Side-chain changes in a nanobody against a DUF4160 domain

A phenylalanine in a loop, close to a helix bearing leucines and alanines, was the most distinctive residue of the site on this target, a DUF4160 domain-containing protein from Pseudomonadota. The binder was a 123-residue nanobody. All structures and binding outcomes described here came from computation, and none was measured by experiment.

Target sequence: MPTIVKLGNIAIRMFANDHNPPHFHIVSGKQQMSVLLSDFSPLVGSMNRKSLAIALEWAAQNKGRLNDEWQRLNP

Starting nanobody: QVQLVESGGGLVQAGGSLRLSCAASGSIGIITGMGWYRQAPGKERELVAAIDLAGDTKYADSVKGRFTISRDNAKNTVYLQMNSLKPEDTAVYYCNFKAYDDDSDEAVFYDYWGKGTPVTVSS

The predicted pose of the binder on its target:
């Protein structure tokens, strides 16, 4: 499972051969949440607000990179 | 409690312009998207324009090139500049915010809707 980036104790990860719609995972300690690339709405799991804010701010600034990685890992 | 307050609607002649504003009151949390929808009498509500957290925009085909969505994140406010208005643009316009709420340790995702602002474009 490739880690796209680490933001302190937060990791953003993406699976290969995953199901649509395009999404990424936020991991912070024991919490894990998947989030849609299209609108950053939640799919599965939960996340504390501080970690979520940090992850989504990065994701918004790097949305192009996340989209490219989804296409590469999930052709 | 979060309330969305629209302003800027009204009556305008075809070919004219209006600028809609919508601001969130209260603590809305992490806003992931803002948008405008419209509903004409006898029709279903349709998306007009949206802007996401990354700043990417989407427009209905019928408004491309005429309408521009923008935002002021510091004020939690979204705008719709409507140029070259046509009678077919007559509708009630609703703003929509999508956000993770601000009232618990665990984020919960909501859609917030304004009450609507009428726009009438006369021929």
């Amino acid at each position: 499972m490739p880690t796209i980036v680490k933001l302190g104790n937060i990791a953003i990860r993406m699976f290969a051969n995953d199901h649509n719609p395009p999404h990424f995972h936020i991991v912070s300690g024991k919490q894990q949440m998947s989030v849609l690339l299209s609108d950053f709405s939640p799919l599965v799991g939960s996340m504390n607000r501080k970690s979520l804010a940090i992850a989504l701010e990065w994701a918004a600034q790097n949305k192009g990179r996340l989209n490219d990685e989804w296409q590469r890992l999930n052709p | 409690q979060v309330q969305l307050v629209e302003s800027g609607g009204g009556l305008v002649q075809a070919g004219g312009s209006l600028r809609l504003s919508c601001a969130a009151s209260g603590s809305i949390g992490i806003i992931t998207g803002m948008g405008w929808y419209r509903q004409a009498p006898g029709k279903e509500r349709e998306l007009v324009a949206a802007i996401d957290l990354a700043g990417d925009t989407k427009y209905a085909d019928s408004v491309k090139g005429r309408f521009t969505i923008s935002r002021d994140n510091a004020k939690n406010t979204v705008y719709l500049q409507m140029n070259s208005l046509k009678p077919e643009d007559t509708a009630v316009y609703y703003c929509n915010f999508k956000a993770y709420d601000d009232d618990s340790d665990e984020a919960v995702f909501y859609d917030y809707w304004g009450k609507g602002t009428p726009v009438t474009v006369s021929s």

Residues are numbered sequentially along each chain, without an antibody numbering scheme. The phenylalanine, target Phe40, lay beside the nanobody's first two binding loops, CDR1 and CDR2. Leu53 of CDR2 touched it along with target Leu56 and Ala60, while the nanobody's Asp52 and Asp56 formed salt bridges with target Lys63. CDR3 extended from target Pro42 and Met33 to Arg49. Each trial made one change to the nanobody and was compared with the baseline, the best design up to that point.

Trial 1. With alanine in place of Asp101 in CDR3, predicted affinity rose. The aspartate had formed a hydrogen bond to target Arg49 through its backbone, with no salt bridge from its side chain, and the alanine only grazed that arginine. The contacts did not explain the gain, although shedding an unpaired charge from an acidic loop may have helped. Ala101 was carried forward.

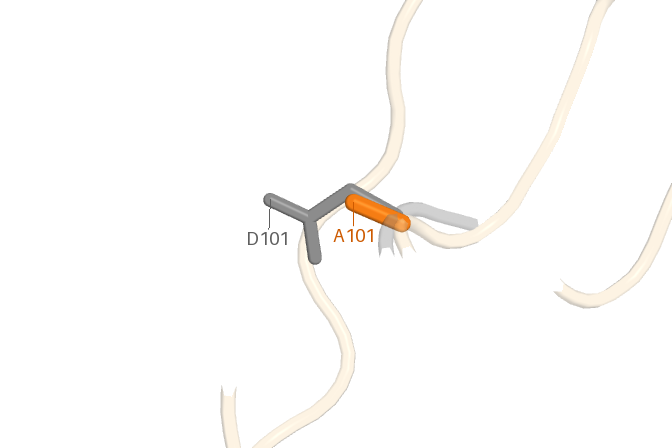
Alanine in place of Asp101, with no target residue near enough to draw; in the close-ups the old side chain is gray, the new one orange and target residues blue. Throughout, dashed lines are the polar contacts of just the one model drawn; only those that persist from model to model count as bonds in the text.

Trial 2. Glycine in place of Phe109 in CDR3 made the modelled interface deteriorate sharply. The ring had rested against target Ser41 and Pro42, whereas glycine scarcely reached Pro42, and the backbone hydrogen bond between nanobody Asp105 and target Arg49 also disappeared. Aromatic faces fit well against proline rings, so the change probably removed useful nonpolar contact and may also have loosened the loop.

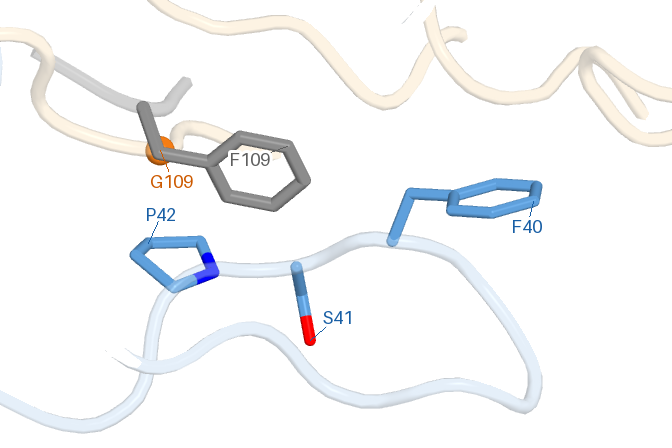
Glycine in place of Phe109, beside target Phe40, Ser41 and Pro42.

Trial 3. Isoleucine in place of Tyr100 in CDR3 was expected to reduce affinity. The tyrosine had lain among target Met33, Pro42, Leu52 and Leu56 and hydrogen-bonded to the backbone of Phe40. Isoleucine kept Leu52 and met Arg49, but lost the rest. Elsewhere, the nanobody's Ala54, Asp56 and Ala107 gained contacts, while its Ile30, Thr32 and Phe109 lost some. A shorter, branched side chain apparently could not fill the tyrosine's space, and it had no hydroxyl to offer the target backbone.

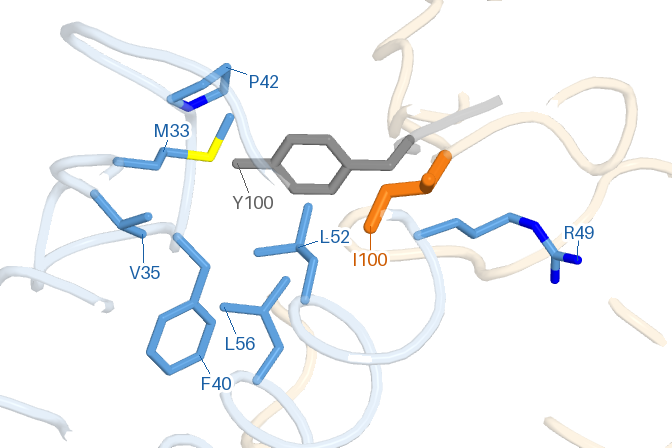
Isoleucine in place of Tyr100, among target Met33, Val35, Phe40, Pro42, Arg49, Leu52 and Leu56.

Trial 4. Serine in place of Asp105 in CDR3 left predicted affinity about the same. The aspartate's main chain had been hydrogen-bonded to that of target Arg49, while the serine only brushed Asn48 and Arg49. Neither that bond nor the negative charge seemed essential, and the baseline kept Asp105.

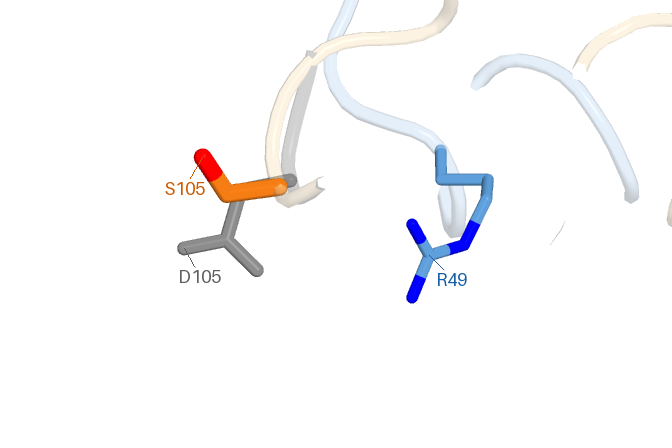
Serine in place of Asp105, near target Arg49.

Trial 5. With leucine in place of Thr32 in CDR1, the design ranked about level with the baseline. Both side chains lay against target Phe40, but nanobody Ala54 lost its contact with target Lys63. Any benefit from a more hydrophobic partner for the ring may have been offset by the need to accommodate a longer side chain. The change was not kept.

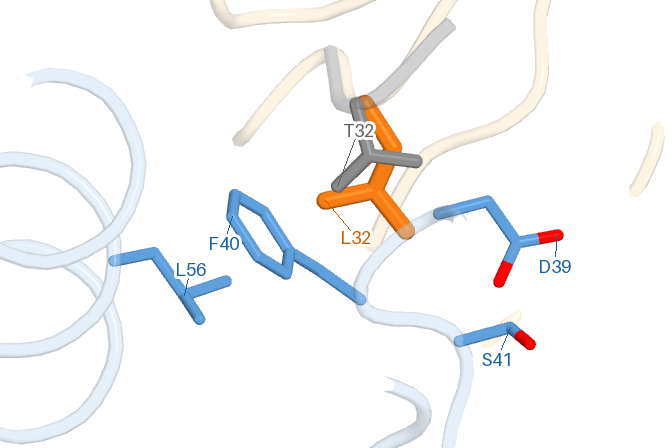
Leucine in place of Thr32, with target Asp39, Phe40, Ser41 and Leu56.

Trial 6. Predicted affinity fell steeply with asparagine in place of Tyr100. The variant could not be placed reliably on the target, so no new contacts could be assigned. A short polar amide was presumably a poor substitute for a ring that had spanned target Met33, Pro42, Leu52 and Leu56 while its hydroxyl could reach the Phe40 backbone.

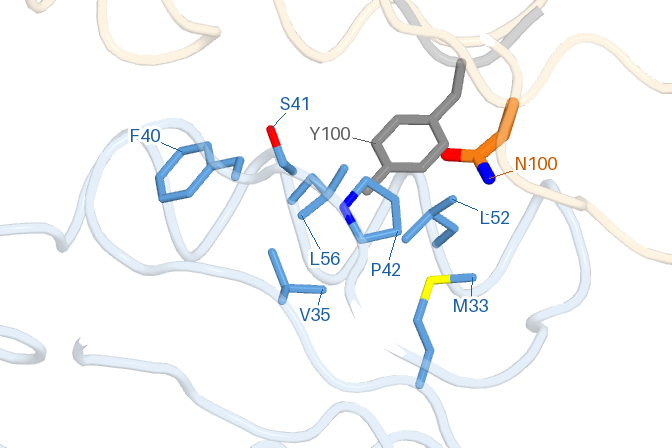
Asparagine in place of Tyr100, shown with target Met33, Val35, Phe40, Pro42, Leu52 and Leu56.

Trial 7. Tyrosine in place of Ala107 in CDR3 ranked worse. The alanine had shared a backbone hydrogen bond with target Met47. The tyrosine instead touched target Met33, Pro42, Ser46 and Leu52 and hydrogen-bonded to the backbone of Gly45, while nanobody Glu106 lost its hydrogen bond to target Gln31. The added contacts brought no net benefit, possibly because the large ring intruded on a surface that the nanobody's Tyr100 already used.

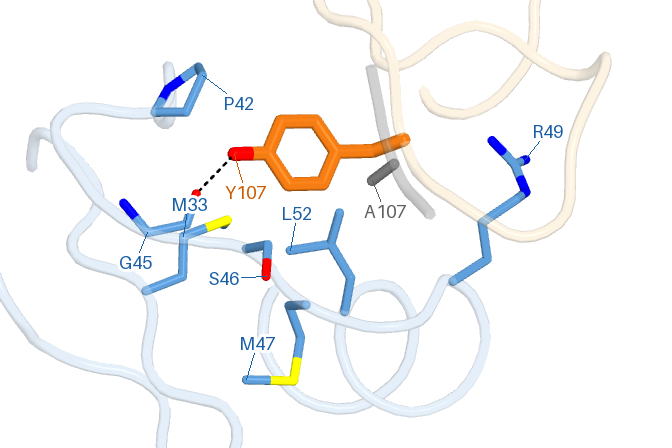
Tyrosine in place of Ala107, among target Met33, Pro42, Gly45, Ser46, Met47, Arg49 and Leu52.

Trial 8. Asparagine in place of Asp102 in CDR3 made no appreciable difference to the modelled interface. The aspartate had lain against target Arg49 and formed a salt bridge with it, and the neutral amide made a hydrogen bond to the same residue. A polar partner seemed to serve about as well as a charged one. Asp102 stayed in the baseline.

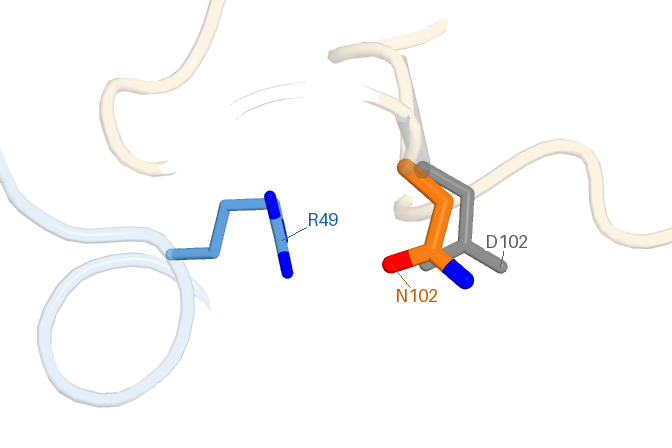
Asparagine in place of Asp102, beside target Arg49.

Trial 9. Valine in place of Thr32 was expected to enhance affinity. Like the threonine, it rested against target Phe40, and new contacts appeared between nanobody Ala54 and that ring and between nanobody Asp56 and target Lys63. Valine has nearly the shape of threonine, with a methyl group replacing the hydroxyl. Since leucine had brought no gain, the position appeared to favor nonpolar character in a compact, branched form. Val32 joined Ala101 in the baseline.

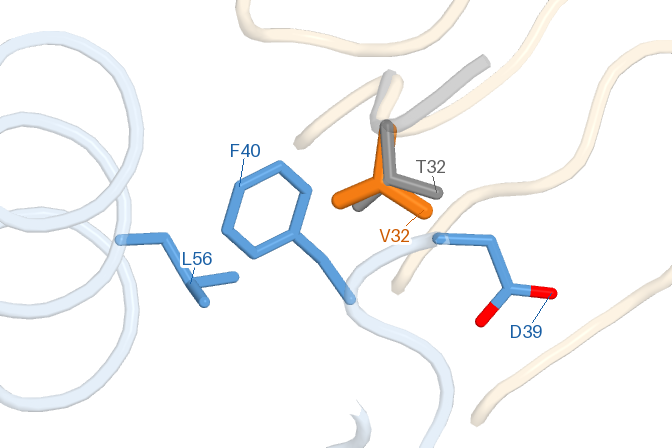
Valine in place of Thr32, with target Asp39, Phe40 and Leu56.

Trial 10. Methionine in place of Ala54 in CDR2 ranked far worse. It touched the same target residues as the alanine, namely Phe40, Ala60 and Lys63. However, nanobody Leu53 lost contact with target Leu56, and nanobody Asp56 no longer lay as closely against target Lys63. The longer side chain probably wedged CDR2 away from a surface that alanine had fitted snugly.

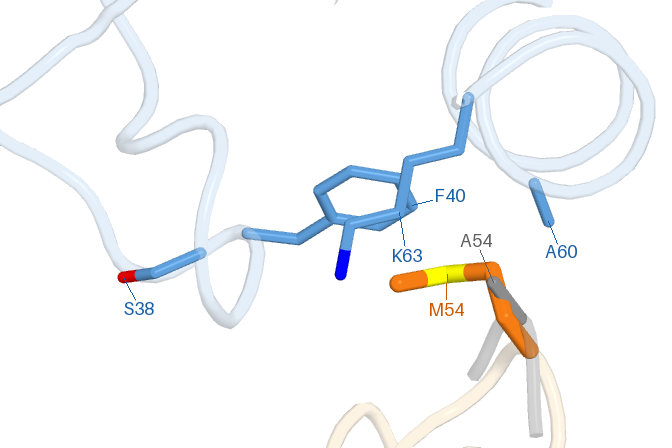
Methionine in place of Ala54, near target Ser38, Phe40, Ala60 and Lys63.

Trial 11. The modelled interface improved with valine in place of Ala107. The backbone hydrogen bond to target Met47 gave way to contact with Arg49, and hydrogen bonds were also lost from nanobody Asp105 to target Arg49 and from nanobody Glu106 to target Gln31. Arginine has a nonpolar stem, and a modest hydrophobic group beside it may have outweighed these losses without the crowding suspected for tyrosine. Val107 was carried forward with Val32 and Ala101.

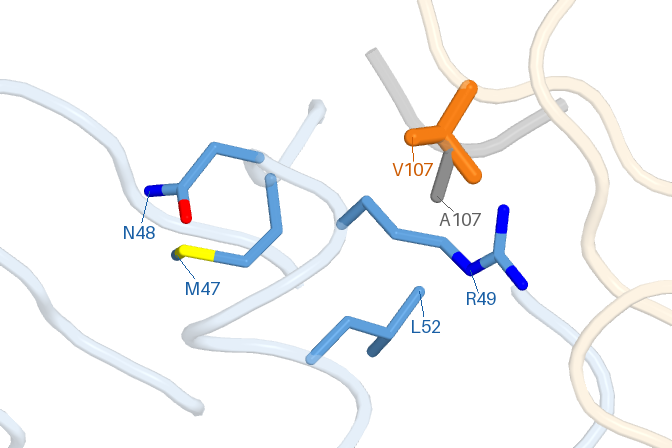
Valine in place of Ala107, beside target Met47, Asn48, Arg49 and Leu52.

Trial 12. Asparagine in place of Tyr100, now in the baseline carrying both valines, again ranked far worse. As before, the model gave no trustworthy arrangement of the complex. The gains at other positions evidently could not replace the tyrosine's nonpolar contacts and its hydrogen bond to the target's Phe40 backbone.

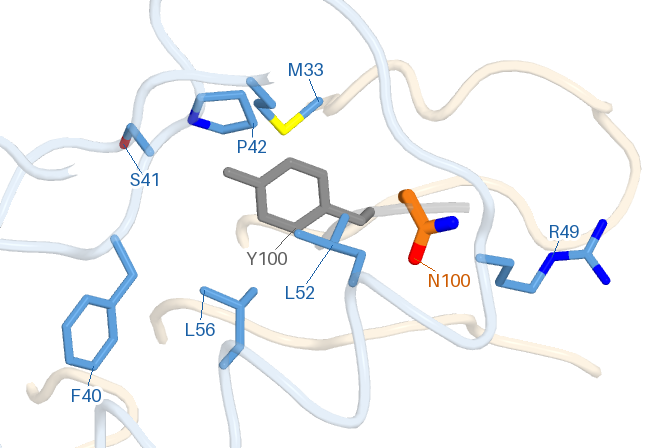
Asparagine in place of Tyr100, shown with target Met33, Phe40, Pro42, Arg49, Leu52 and Leu56.

Trial 13. Histidine in place of Tyr100 was expected to reduce affinity greatly. It preserved the hydrogen bond to the target's Phe40 backbone and the contacts with Pro42 and Leu52, but did not reach Met33 or Leu56. In the nanobody's CDR2, Asp52 and Ala54 lost contact with target Phe40, and Ala54 also left target Lys63. An aromatic ring and a hydrogen bond were therefore not enough, which suggested that the size and hydrophobicity of the ring mattered too.

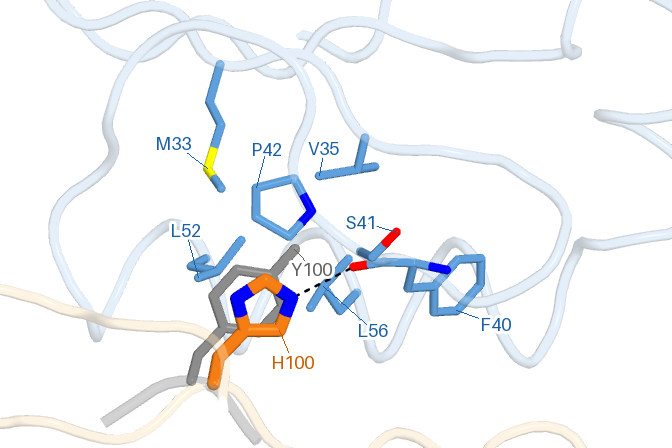
Histidine in place of Tyr100, among target Met33, Val35, Phe40, Pro42, Leu52 and Leu56.

Trial 14. Predicted affinity held roughly steady with glutamate in place of Asp102. The longer side chain still touched target Arg49 but no longer formed the salt bridge. Together with the asparagine result, this suggested that the ion pair contributed little, as is common for charges open to water. The baseline was unchanged.

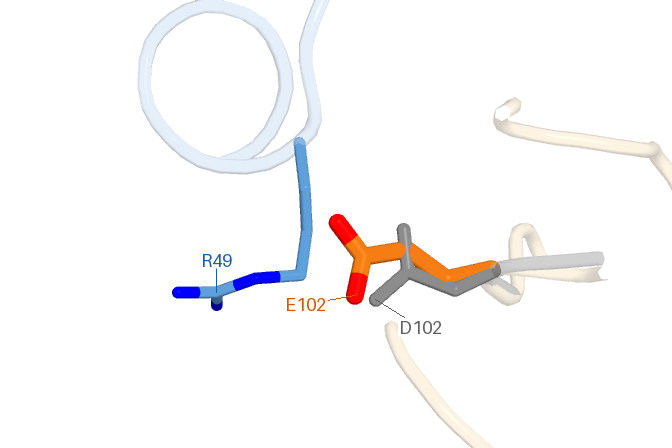
Glutamate in place of Asp102, beside target Arg49.

Trial 15. With lysine in place of Tyr100, predicted affinity fell sharply. The variant's position on the target was too uncertain for its contacts to be read. Lysine has length but lacks a broad, flat face, and in the tyrosine's position it would probably have buried a charge among target Met33, Leu52 and Leu56.

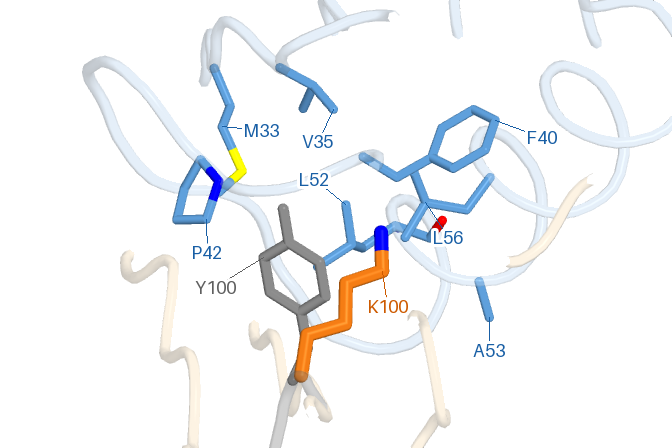
Lysine in place of Tyr100, overlaid on the earlier design's pose, with target Met33, Val35, Phe40, Pro42, Leu52, Ala53 and Leu56.

Trial 16. Lysine in place of Gly29 in CDR1 caused the modelled interface to deteriorate. The glycine had made only marginal contact with target Arg49. The lysine lay against that arginine and brought a second positive charge close to it, so repulsion probably outweighed the added contact.

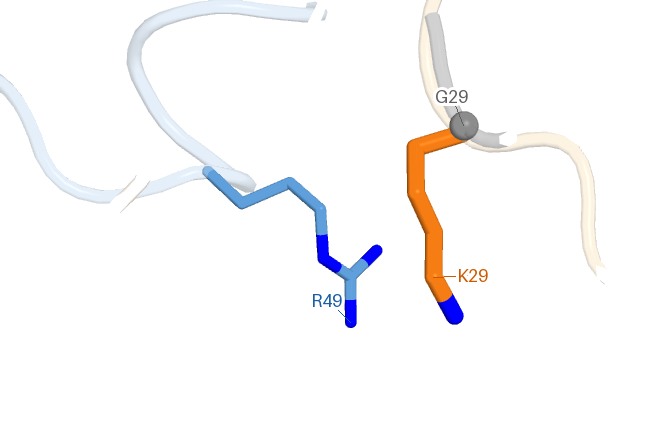
Lysine in place of Gly29, near target Arg49.

The best design overall was the one from trial 11, with valine in place of Thr32, alanine in place of Asp101 and valine in place of Ala107. It ranked far better than the starting nanobody, and its interface was predicted with confidence.

Final nanobody: QVQLVESGGGLVQAGGSLRLSCAASGSIGIIVGMGWYRQAPGKERELVAAIDLAGDTKYADSVKGRFTISRDNAKNTVYLQMNSLKPEDTAVYYCNFKAYADDSDEVVFYDYWGKGTPVTVSS

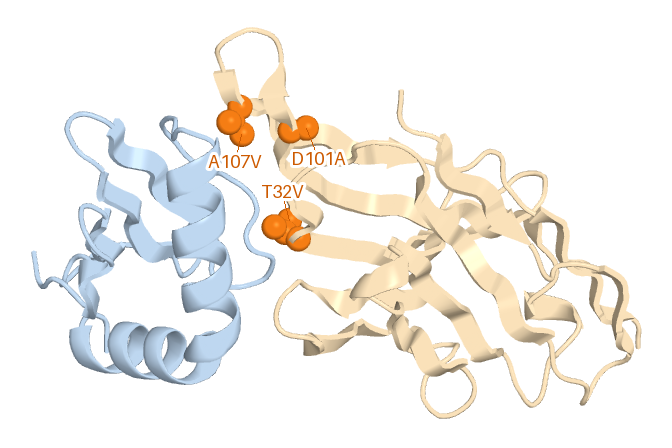
The whole final complex, with the target pale blue, the nanobody pale orange and the side chains that differ from the start as orange spheres.

The predictions favored a binder built around the target's nonpolar surface. Nanobody position 100 called for tyrosine, which covered target Met33, Pro42, Leu52 and Leu56 and hydrogen-bonded to the Phe40 backbone; smaller or charged replacements all ranked worse. Phenylalanine at nanobody position 109 supplied the cover for target Ser41 and Pro42. Compact nonpolar side chains were favored around these rings: valine at 32 and alanine at 54 against target Phe40, and valine at 107 against target Arg49. The nanobody's Ile30, Leu53, Asp52 and Asp56 also remained in the interface, the aspartates paired with target Lys63, but their importance was not tested.

Near target Arg49, the predictions preferred alanine to aspartate at nanobody position 101 and were indifferent to the polar replacements tried at 102 and 105. They argued against removing either of the two aromatic rings, adding a long side chain at 54 or a large ring at 107, and placing a positive charge beside target Arg49.